Target, a putative host cell surface-exposed lipoprotein with an Ltp-like HTH region, from Microlunatus sp. Gsoil 973: MGGMSKKGLIDQLSSPYGEGFDRADAKFAVNHITVNWNHQAALSAESYLEMGGMSESALIDQLHSPYGEQFTLKQARYGAHYAYTHH

Starting binder, a 115-residue nanobody (VHH): QVQLQESGGGLVQAGGSLRLSCAASGSTSGIRSVTWYRQAPGKQREWVATMYGDGSTNYASSVEGRFTLSRDNAKNTVYLQMNSLKPEDTAVYYCNLKKFAEHYWGQGTQVTVSS

Here is the predicted structure of the unmutated complex.
């Protein structure tokens, strides 16, 4: 089980294939919880490394991509580096 | 909710080619990316290549220039064209599909490259 980015959580909550909440309500809810998004990125990176070994640069790409995990680039770099050095 | 079937594996001589398929069925809307992994006997599973929803691709350095991803959206299928195969490419190849936060796995297809 990996972490989830802010955008990923909003998408999951507001998707008709997810929870189906109105997008404005999903944004409101997610913006009013306290979350360490760097820690979420690290959890997500660790989950990918459990799926299979991959380069740190490929891991950053997977975490950052709008079609991957949708972390900010700063969060993706943090999470990938953490997972790669603490595996 | 989503089922994946890999196919196209087999036995091939070094220097040869194979084309793997990863066909998705079920609830296939919202697919974010499709990834190939491989696992050789006695080794950890390793990432091979990813195709993202916008069609962009990323490859492991060990296969870049030899392997090419493509897709047929009408068939919900991603292909891995493997050229210039080497004995070290011998492995079970697994397809992984990301739909939102969820990952779905196929059962794998064996690729064996003889010298």
């Amino acid at each position: 089980m990996g972490g989830m980015s802010k955008k990923g959580l909003i998408d999951q909550l507001s998707s008709p294939y997810g929870e189906g909440f109105d997008r404005a309500d999903a944004k409101f809810a997610v913006n009013h919880i306290t979350v360490n998004w760097n820690h979420q990125a690290a959890l997500s990176a660790e989950s990918y490394l459990e799926m299979g070994g991959m380069s740190e640069s490929a891991l950053i790409d997977q975490l950052h991509s709008p079609y991957g995990e949708q972390f900010t680039l700063k969060q993706a770099r943090y999470g990938a580096h953490y997972a790669y050095t603490h595996h | 909710q989503v089922q994946l079937q890999e196919s196209g594996g087999g036995l091939v001589q070094a220097g040869g080619s194979l084309r793997l398929s990863c066909a998705a069925s079920g609830s296939t809307s919202g697919i974010r990316s499709v990834t190939w992994y491989r696992q050789a006997p006695g080794k950890q599973r390793e990432w091979v290549a990813t195709m993202y929803g916008d069609g962009s691709t990323n490859y492991a350095s060990s296969v870049e220039g030899r392997f090419t991803l493509s897709r047929d959206n009408a068939k919900n299928t991603v292909y891995l064209q493997m050229n210039s195969l080497k004995p070290e490419d011998t492995a079970v190849y697994y397809c992984n599909l990301k739909k939102f936060a969820e990952h779905y796995w196929g059962q794998g297809t064996q690729v064996t490259v003889s010298s």

The site spanned helical and loop residues of the target. The binder's framework lay against target Met51 to Met54, CDR1 and CDR2 flanked target Tyr67, and CDR3 reached target Ser15, Tyr17, Tyr48 and Glu69. Numbering is sequential along each chain rather than by an antibody scheme. All structures and effects on binding were computed, and none was measured.

The first design changed binder serine 29 to threonine and serine 33 to aspartate in CDR1, and asparagine 96 to glutamine in CDR3. Ser29 had grazed target Tyr17, Ser33 target Gln62 and Tyr67, and Asn96 target Met51. The variant was predicted to bind far more weakly than the start. It adopted a different pose, with Gln96 hydrogen bonding to target Tyr48 and neither Thr29 nor Asp33 making steady contact. No single substitution could be blamed.

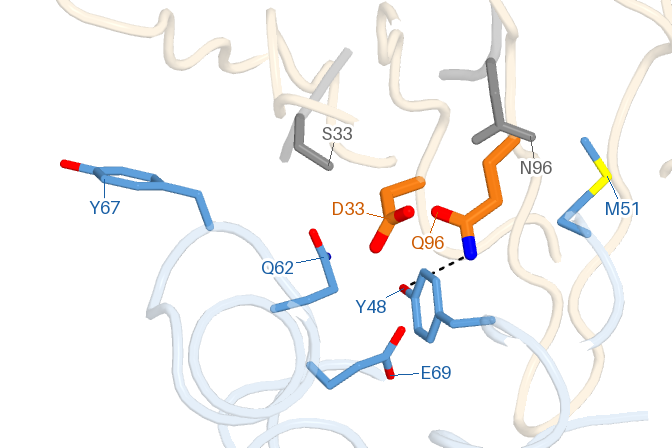
Binder asparagine 96 to glutamine and serine 33 to aspartate near target Tyr48, Gln62 and Tyr67, with old side chains gray, new ones orange and target residues blue. These views use one predicted model apiece and draw its polar contacts as dashes; the discussion ignores those that don't recur across predictions.

Binder alanine 101 to serine altered a CDR3 residue that lightly touched target Met4 and Gln12. It neither helped nor hurt predicted binding appreciably, and was not kept. Ser101 packed against Met4, and binder Phe100 reached Gln12. Either small side chain apparently fitted.

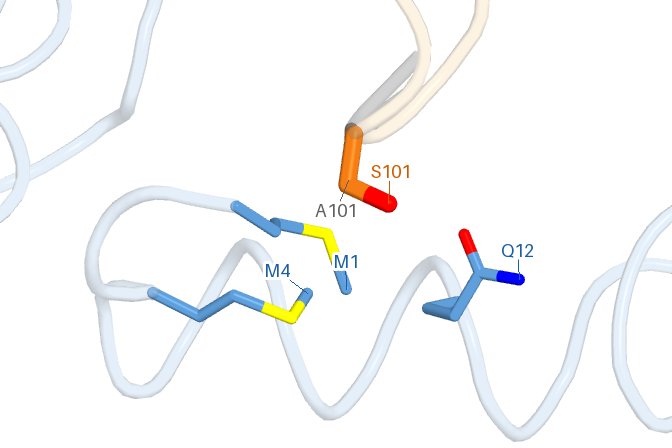
Binder alanine 101 to serine near target Met4 and Gln12.

The next design combined binder tyrosine 52 to threonine and aspartate 54 to serine in CDR2 with lysine 98 to threonine in CDR3. Tyr52 had hydrogen bonded to target Gln62 and packed against Gln62, Ser65 and Tyr67. Asp54 had rested on target Tyr67, and Lys98 had touched target Gly68 and formed a salt bridge with Glu69. Predicted affinity was greatly reduced. No reliable pose emerged, possibly because the shorter side chains gave up too much contact together.

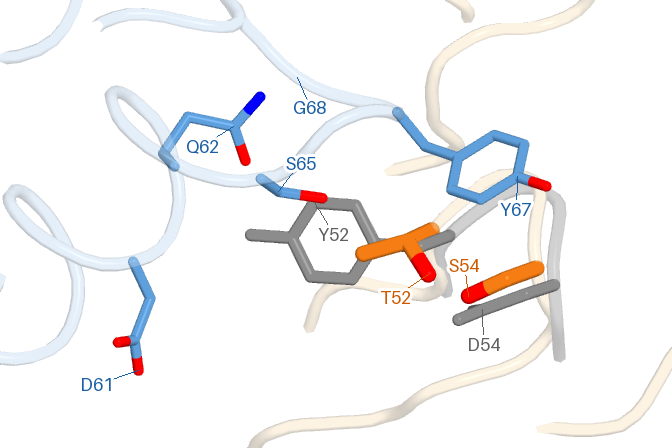
Binder tyrosine 52 to threonine and aspartate 54 to serine, overlaid on the earlier pose near target Gln62, Ser65 and Tyr67.

Binder tyrosine 52 to lysine changed only the ring lying against target Gln62, Ser65 and Tyr67. Computed affinity fell far below that of the best design so far. The binder could not be placed with confidence, suggesting that a flexible, charged chain was a poor replacement for a flat ring.

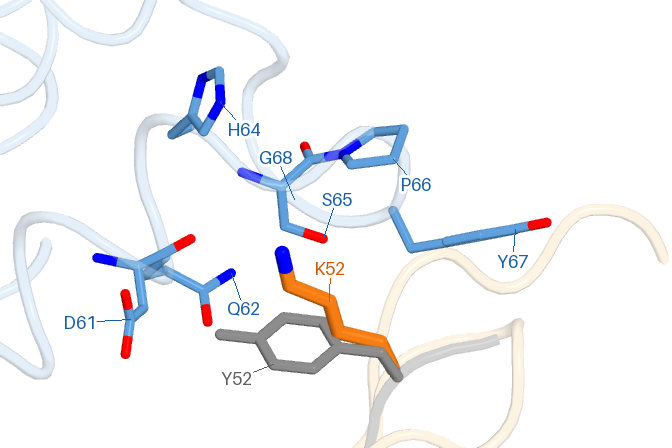
Binder tyrosine 52 to lysine, overlaid on the earlier pose near target Gln62, Ser65 and Tyr67.

Binder tyrosine 52 to serine put a small hydroxyl side chain at the position that bonded to target Gln62. The modelled grip on the target loosened greatly. The pose was again uncertain, and a hydroxyl without the ring's reach and surface seemed insufficient.

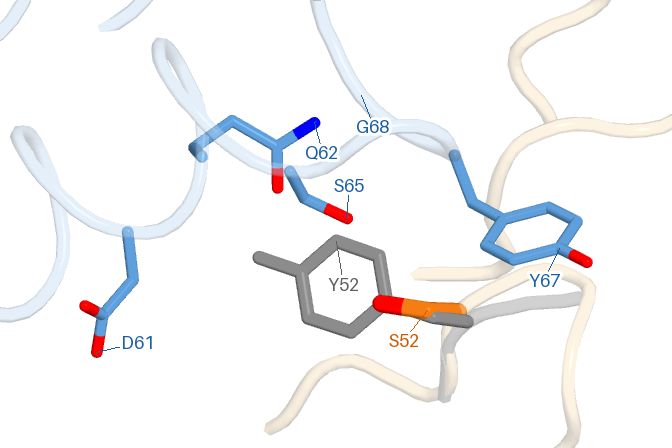
Binder tyrosine 52 to serine, overlaid on the earlier pose near target Gln62 and Ser65.

Binder tyrosine 52 to leucine offered a branched hydrocarbon in place of the ring contacting target Gln62, Ser65 and Tyr67. Against the best design so far, this variant was predicted to be much the weaker binder. Leu52 retained only Tyr67, the pose shifted, and binder Tyr37 left target Met51 and Gly52. Taken together, these substitutions suggested that the position needed tyrosine's combination of broad packing and hydrogen bonding.

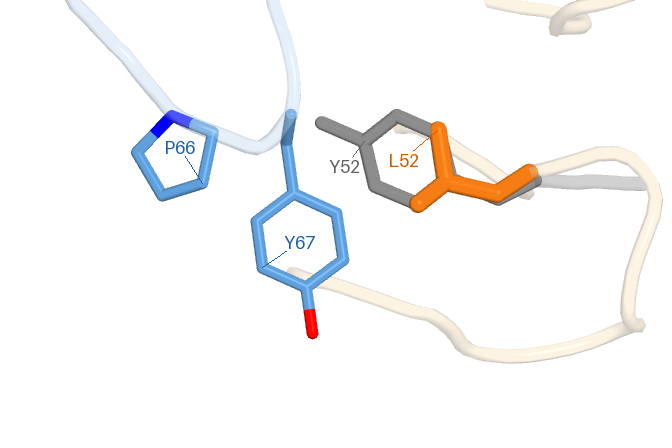
Binder tyrosine 52 to leucine near target Pro66 and Tyr67, with the old binder overlaid on the new pose.

Binder histidine 103 to isoleucine replaced a CDR3 ring that hydrogen bonded to target Tyr48 and packed against Tyr48 and Met51. It badly hurt predicted binding. No dependable pose was found, perhaps because a branched, nonpolar side chain could not reproduce the fit of the flat imidazole.

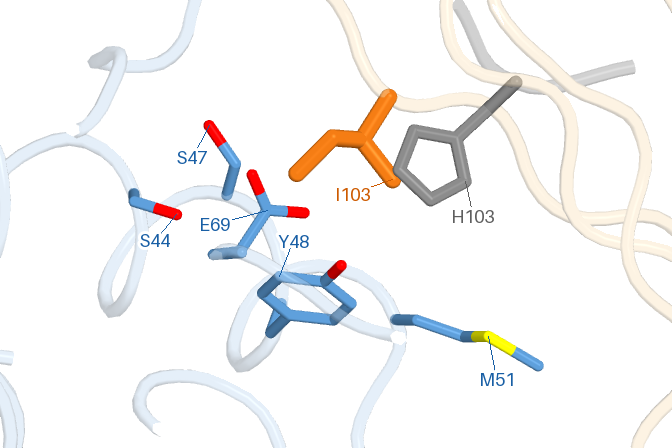
Binder histidine 103 to isoleucine near target Tyr48 and Met51.

Binder histidine 103 to tyrosine placed a longer ring at the same contact with target Tyr48 and Met51. Computed affinity dropped sharply. Tyr103 hydrogen bonded to target Ser44, Glu69 and the Gly3 backbone, and still packed against Tyr48, but lost Met51 and the bond to Tyr48. Binder Lys98 also left target Gly68. The wider contacts did not explain the result, although histidine's compact ring may simply have fitted better.

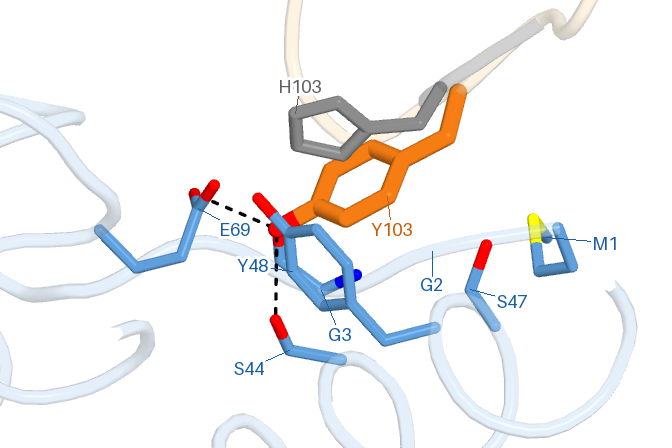
Binder histidine 103 to tyrosine near target Gly3, Ser44, Tyr48 and Glu69, with the old binder overlaid on the new pose.

Binder aspartate 54 to tryptophan enlarged the CDR2 residue resting on target Tyr67. Predicted affinity was greatly diminished relative to the best design so far. Trp54 merely brushed target Tyr17, the pose moved, and binder Trp47 lost its backbone hydrogen bond to target Gly53 and its packing against Ala58. The indole was probably too large to settle beside Tyr67.

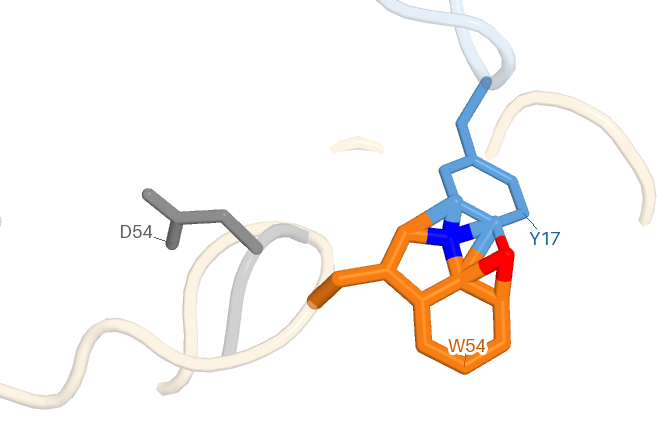
Binder aspartate 54 to tryptophan near target Tyr17, with the old binder overlaid on the new pose.

Another design changed binder aspartate 54 to phenylalanine, asparagine 58 to leucine and histidine 103 to phenylalanine. Asp54 had packed against target Tyr67, while Asn58 in CDR2 and His103 had hydrogen bonded to target Asp61 and Tyr48, respectively. The modelled hold on the target weakened. Phe54 touched Tyr67, Leu58 touched Asp61, and Phe103 touched Tyr48 and Met51, but the hydrogen bonds were gone. Losing them may have outweighed the added nonpolar surface, though the individual effects were not separated.

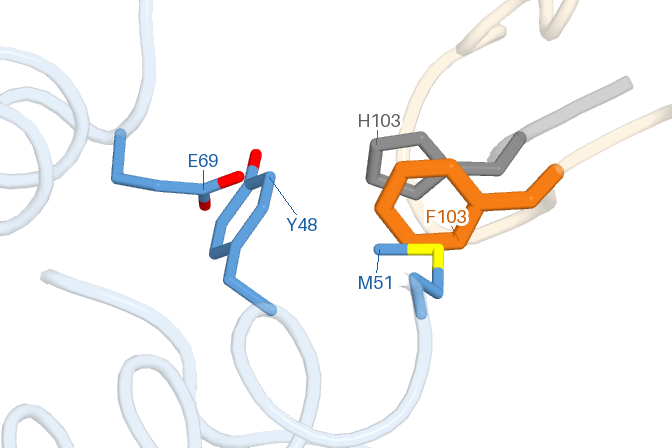
Binder histidine 103 to phenylalanine near target Tyr48 and Met51.

Binder isoleucine 31 to proline changed a CDR1 residue with no steady target contact. The variant was predicted to bind more strongly and became the best design so far. Pro31 packed against target Tyr67 as binder Arg32 withdrew from it. Binder Tyr52 added a hydrogen bond to the target Gln62 backbone, and the backbone bonds of binder Arg45 and Trp47 to target Gly53 gave way to one between Trp47 and Gly52. Proline restricts backbone motion and packs well on aromatic rings, and either property may have helped.

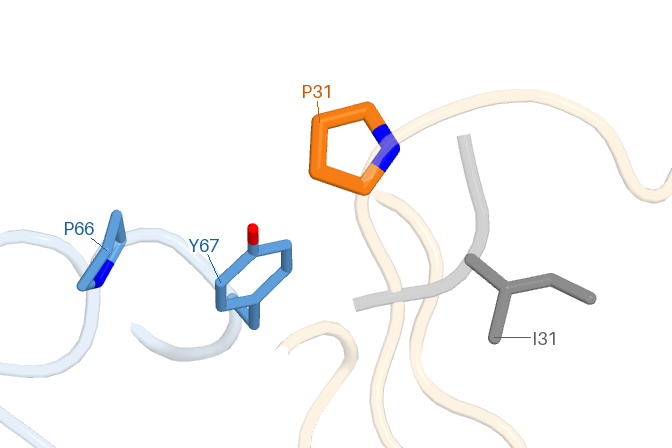
Binder isoleucine 31 to proline near target Pro66 and Tyr67, with the old binder overlaid on the new pose.

In that background, binder phenylalanine 100 to leucine altered a CDR3 residue then touching target Asp11 and Ser15. It helped predicted binding and was carried forward. Leu100 kept those contacts and added target Gln12 and Tyr17, while binder Ser27 reached Tyr17 and the Ala101 backbone hydrogen bonded to Gln12. The smaller side chain probably let the loop sit closer.

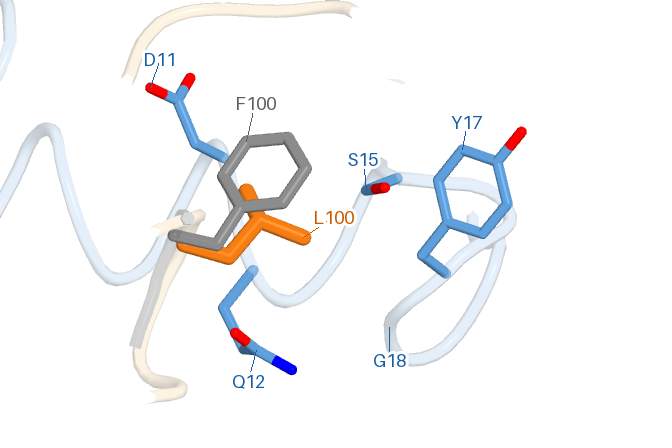
Binder phenylalanine 100 to leucine near target Asp11, Gln12, Ser15 and Tyr17.

Binder arginine 32 to tyrosine, lysine 98 to phenylalanine and alanine 101 to serine were then introduced together. Arg32, originally salt-bridged to target Asp11, by now only grazed Tyr67. Lys98 packed against target Tyr48, Gly68 and Glu69, pairing with the Glu69 charge, and Ala101 touched target Met4 and bonded to Gln12 through its backbone. Computed affinity improved, and all three were kept. Tyr32 remained peripheral, Phe98 lay on Gly68 and Glu69, and Ser101 touched Met4. Binder Ser33 gained hydrogen bonds to the target Tyr67 backbone, while Ser101 and Leu100 lacked the earlier Gln12 contacts. A closer fit along Tyr67 to Glu69 may have offset the lost salt bridge, but no one substitution could be credited.

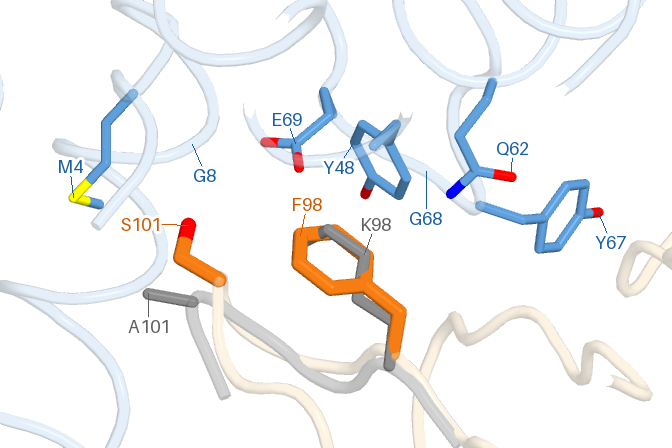
Binder lysine 98 to phenylalanine and alanine 101 to serine near target Met4, Gly68 and Glu69.

Binder serine 101 to tyrosine enlarged the residue packing against target Met4. Predicted affinity ended far below that of the best design so far. Tyr101 reached target Gly8 and Glu69 and hydrogen bonded to Gln70 and the Glu69 backbone. However, binder Ser27 left target Tyr17, and Ser33 lost its bond to target Gln62 and its backbone pairing with Tyr67. Accommodating the ring probably displaced CDR1.

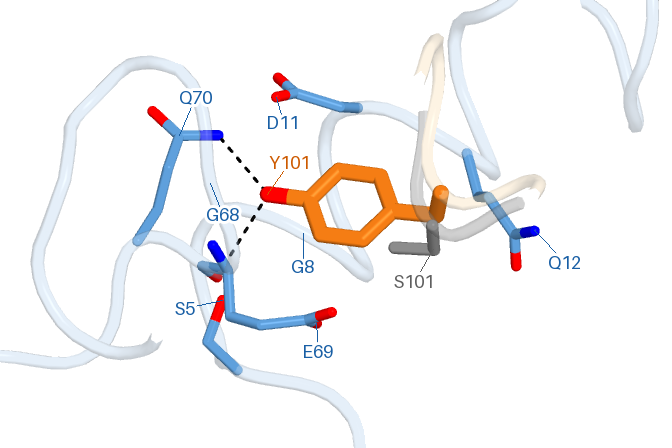
Binder serine 101 to tyrosine near target Gly8, Glu69 and Gln70.

Binder asparagine 58 to aspartate added a charge to the residue that touched target Ala58 and hydrogen bonded to Asp61. The modelled grip stayed about as it was, and Asn58 was retained. Asp58 packed against both residues without the hydrogen bond, and binder Tyr52 gained contact with Asp61. The neighboring like charges carried no evident penalty, which the contacts did not fully explain.

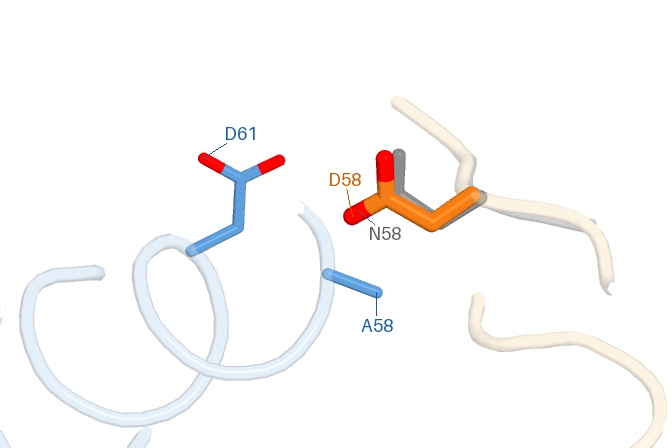
Binder asparagine 58 to aspartate near target Ala58 and Asp61.

Binder phenylalanine 98 to arginine returned a positive charge to the position covering target Gly68 and Glu69. This variant was predicted to bind more weakly than the best design so far and was dropped. Arg98 formed a salt bridge with Glu69 and hydrogen bonded to target Tyr48 and the Gly68 backbone, but binder Ser27, Pro31 and Ser33 lost contacts with target Tyr17, Tyr67 and Gln62, respectively. The flat ring apparently supported CDR1 packing better than these polar bonds did.

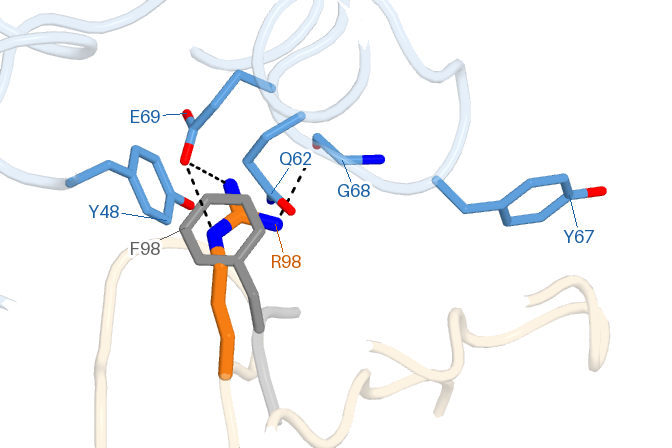
Binder phenylalanine 98 to arginine near target Tyr48, Gly68 and Glu69.

The best design overall carried Pro31, Tyr32, Phe98, Leu100 and Ser101. It was predicted to bind far better than the start, with a confidently modelled interface.

Final binder: QVQLQESGGGLVQAGGSLRLSCAASGSTSGPYSVTWYRQAPGKQREWVATMYGDGSTNYASSVEGRFTLSRDNAKNTVYLQMNSLKPEDTAVYYCNLFKLSEHYWGQGTQVTVSS

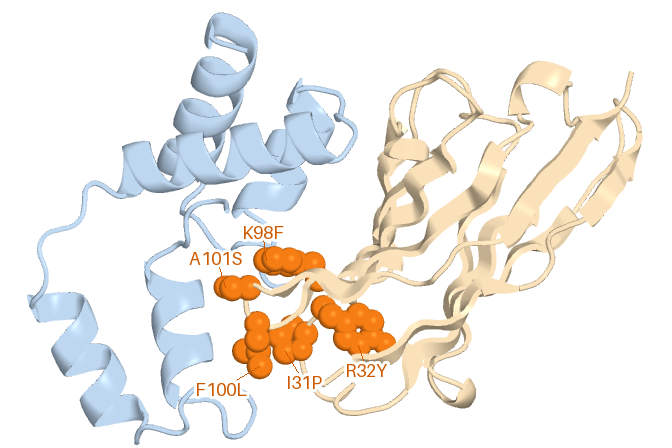
The final complex, with the target pale blue, the binder pale orange and side chains differing from the start as orange spheres.

The predictions favored a binder that enclosed target Gln62 and the Ser65 to Glu69 loop, using tyrosine at 52, proline at 31, the original Ser33 and Asp54, and phenylalanine rather than arginine at 98. Elsewhere in CDR3, they favored leucine at 100 against target Asp11, Ser15 and Tyr17, a small residue at 101 beside target Met4, and histidine at 103 against target Tyr48 and Met51. Binder Tyr37, Arg45, Trp47 and Trp105 covered target Met51 to Met54 but were never varied, and position 58 accepted asparagine or aspartate. The predictions disfavored every tested replacement of Tyr52 or His103, tryptophan at 54 and tyrosine at 101, and gave no reward for extra polar bonds that came at the expense of CDR1 contacts.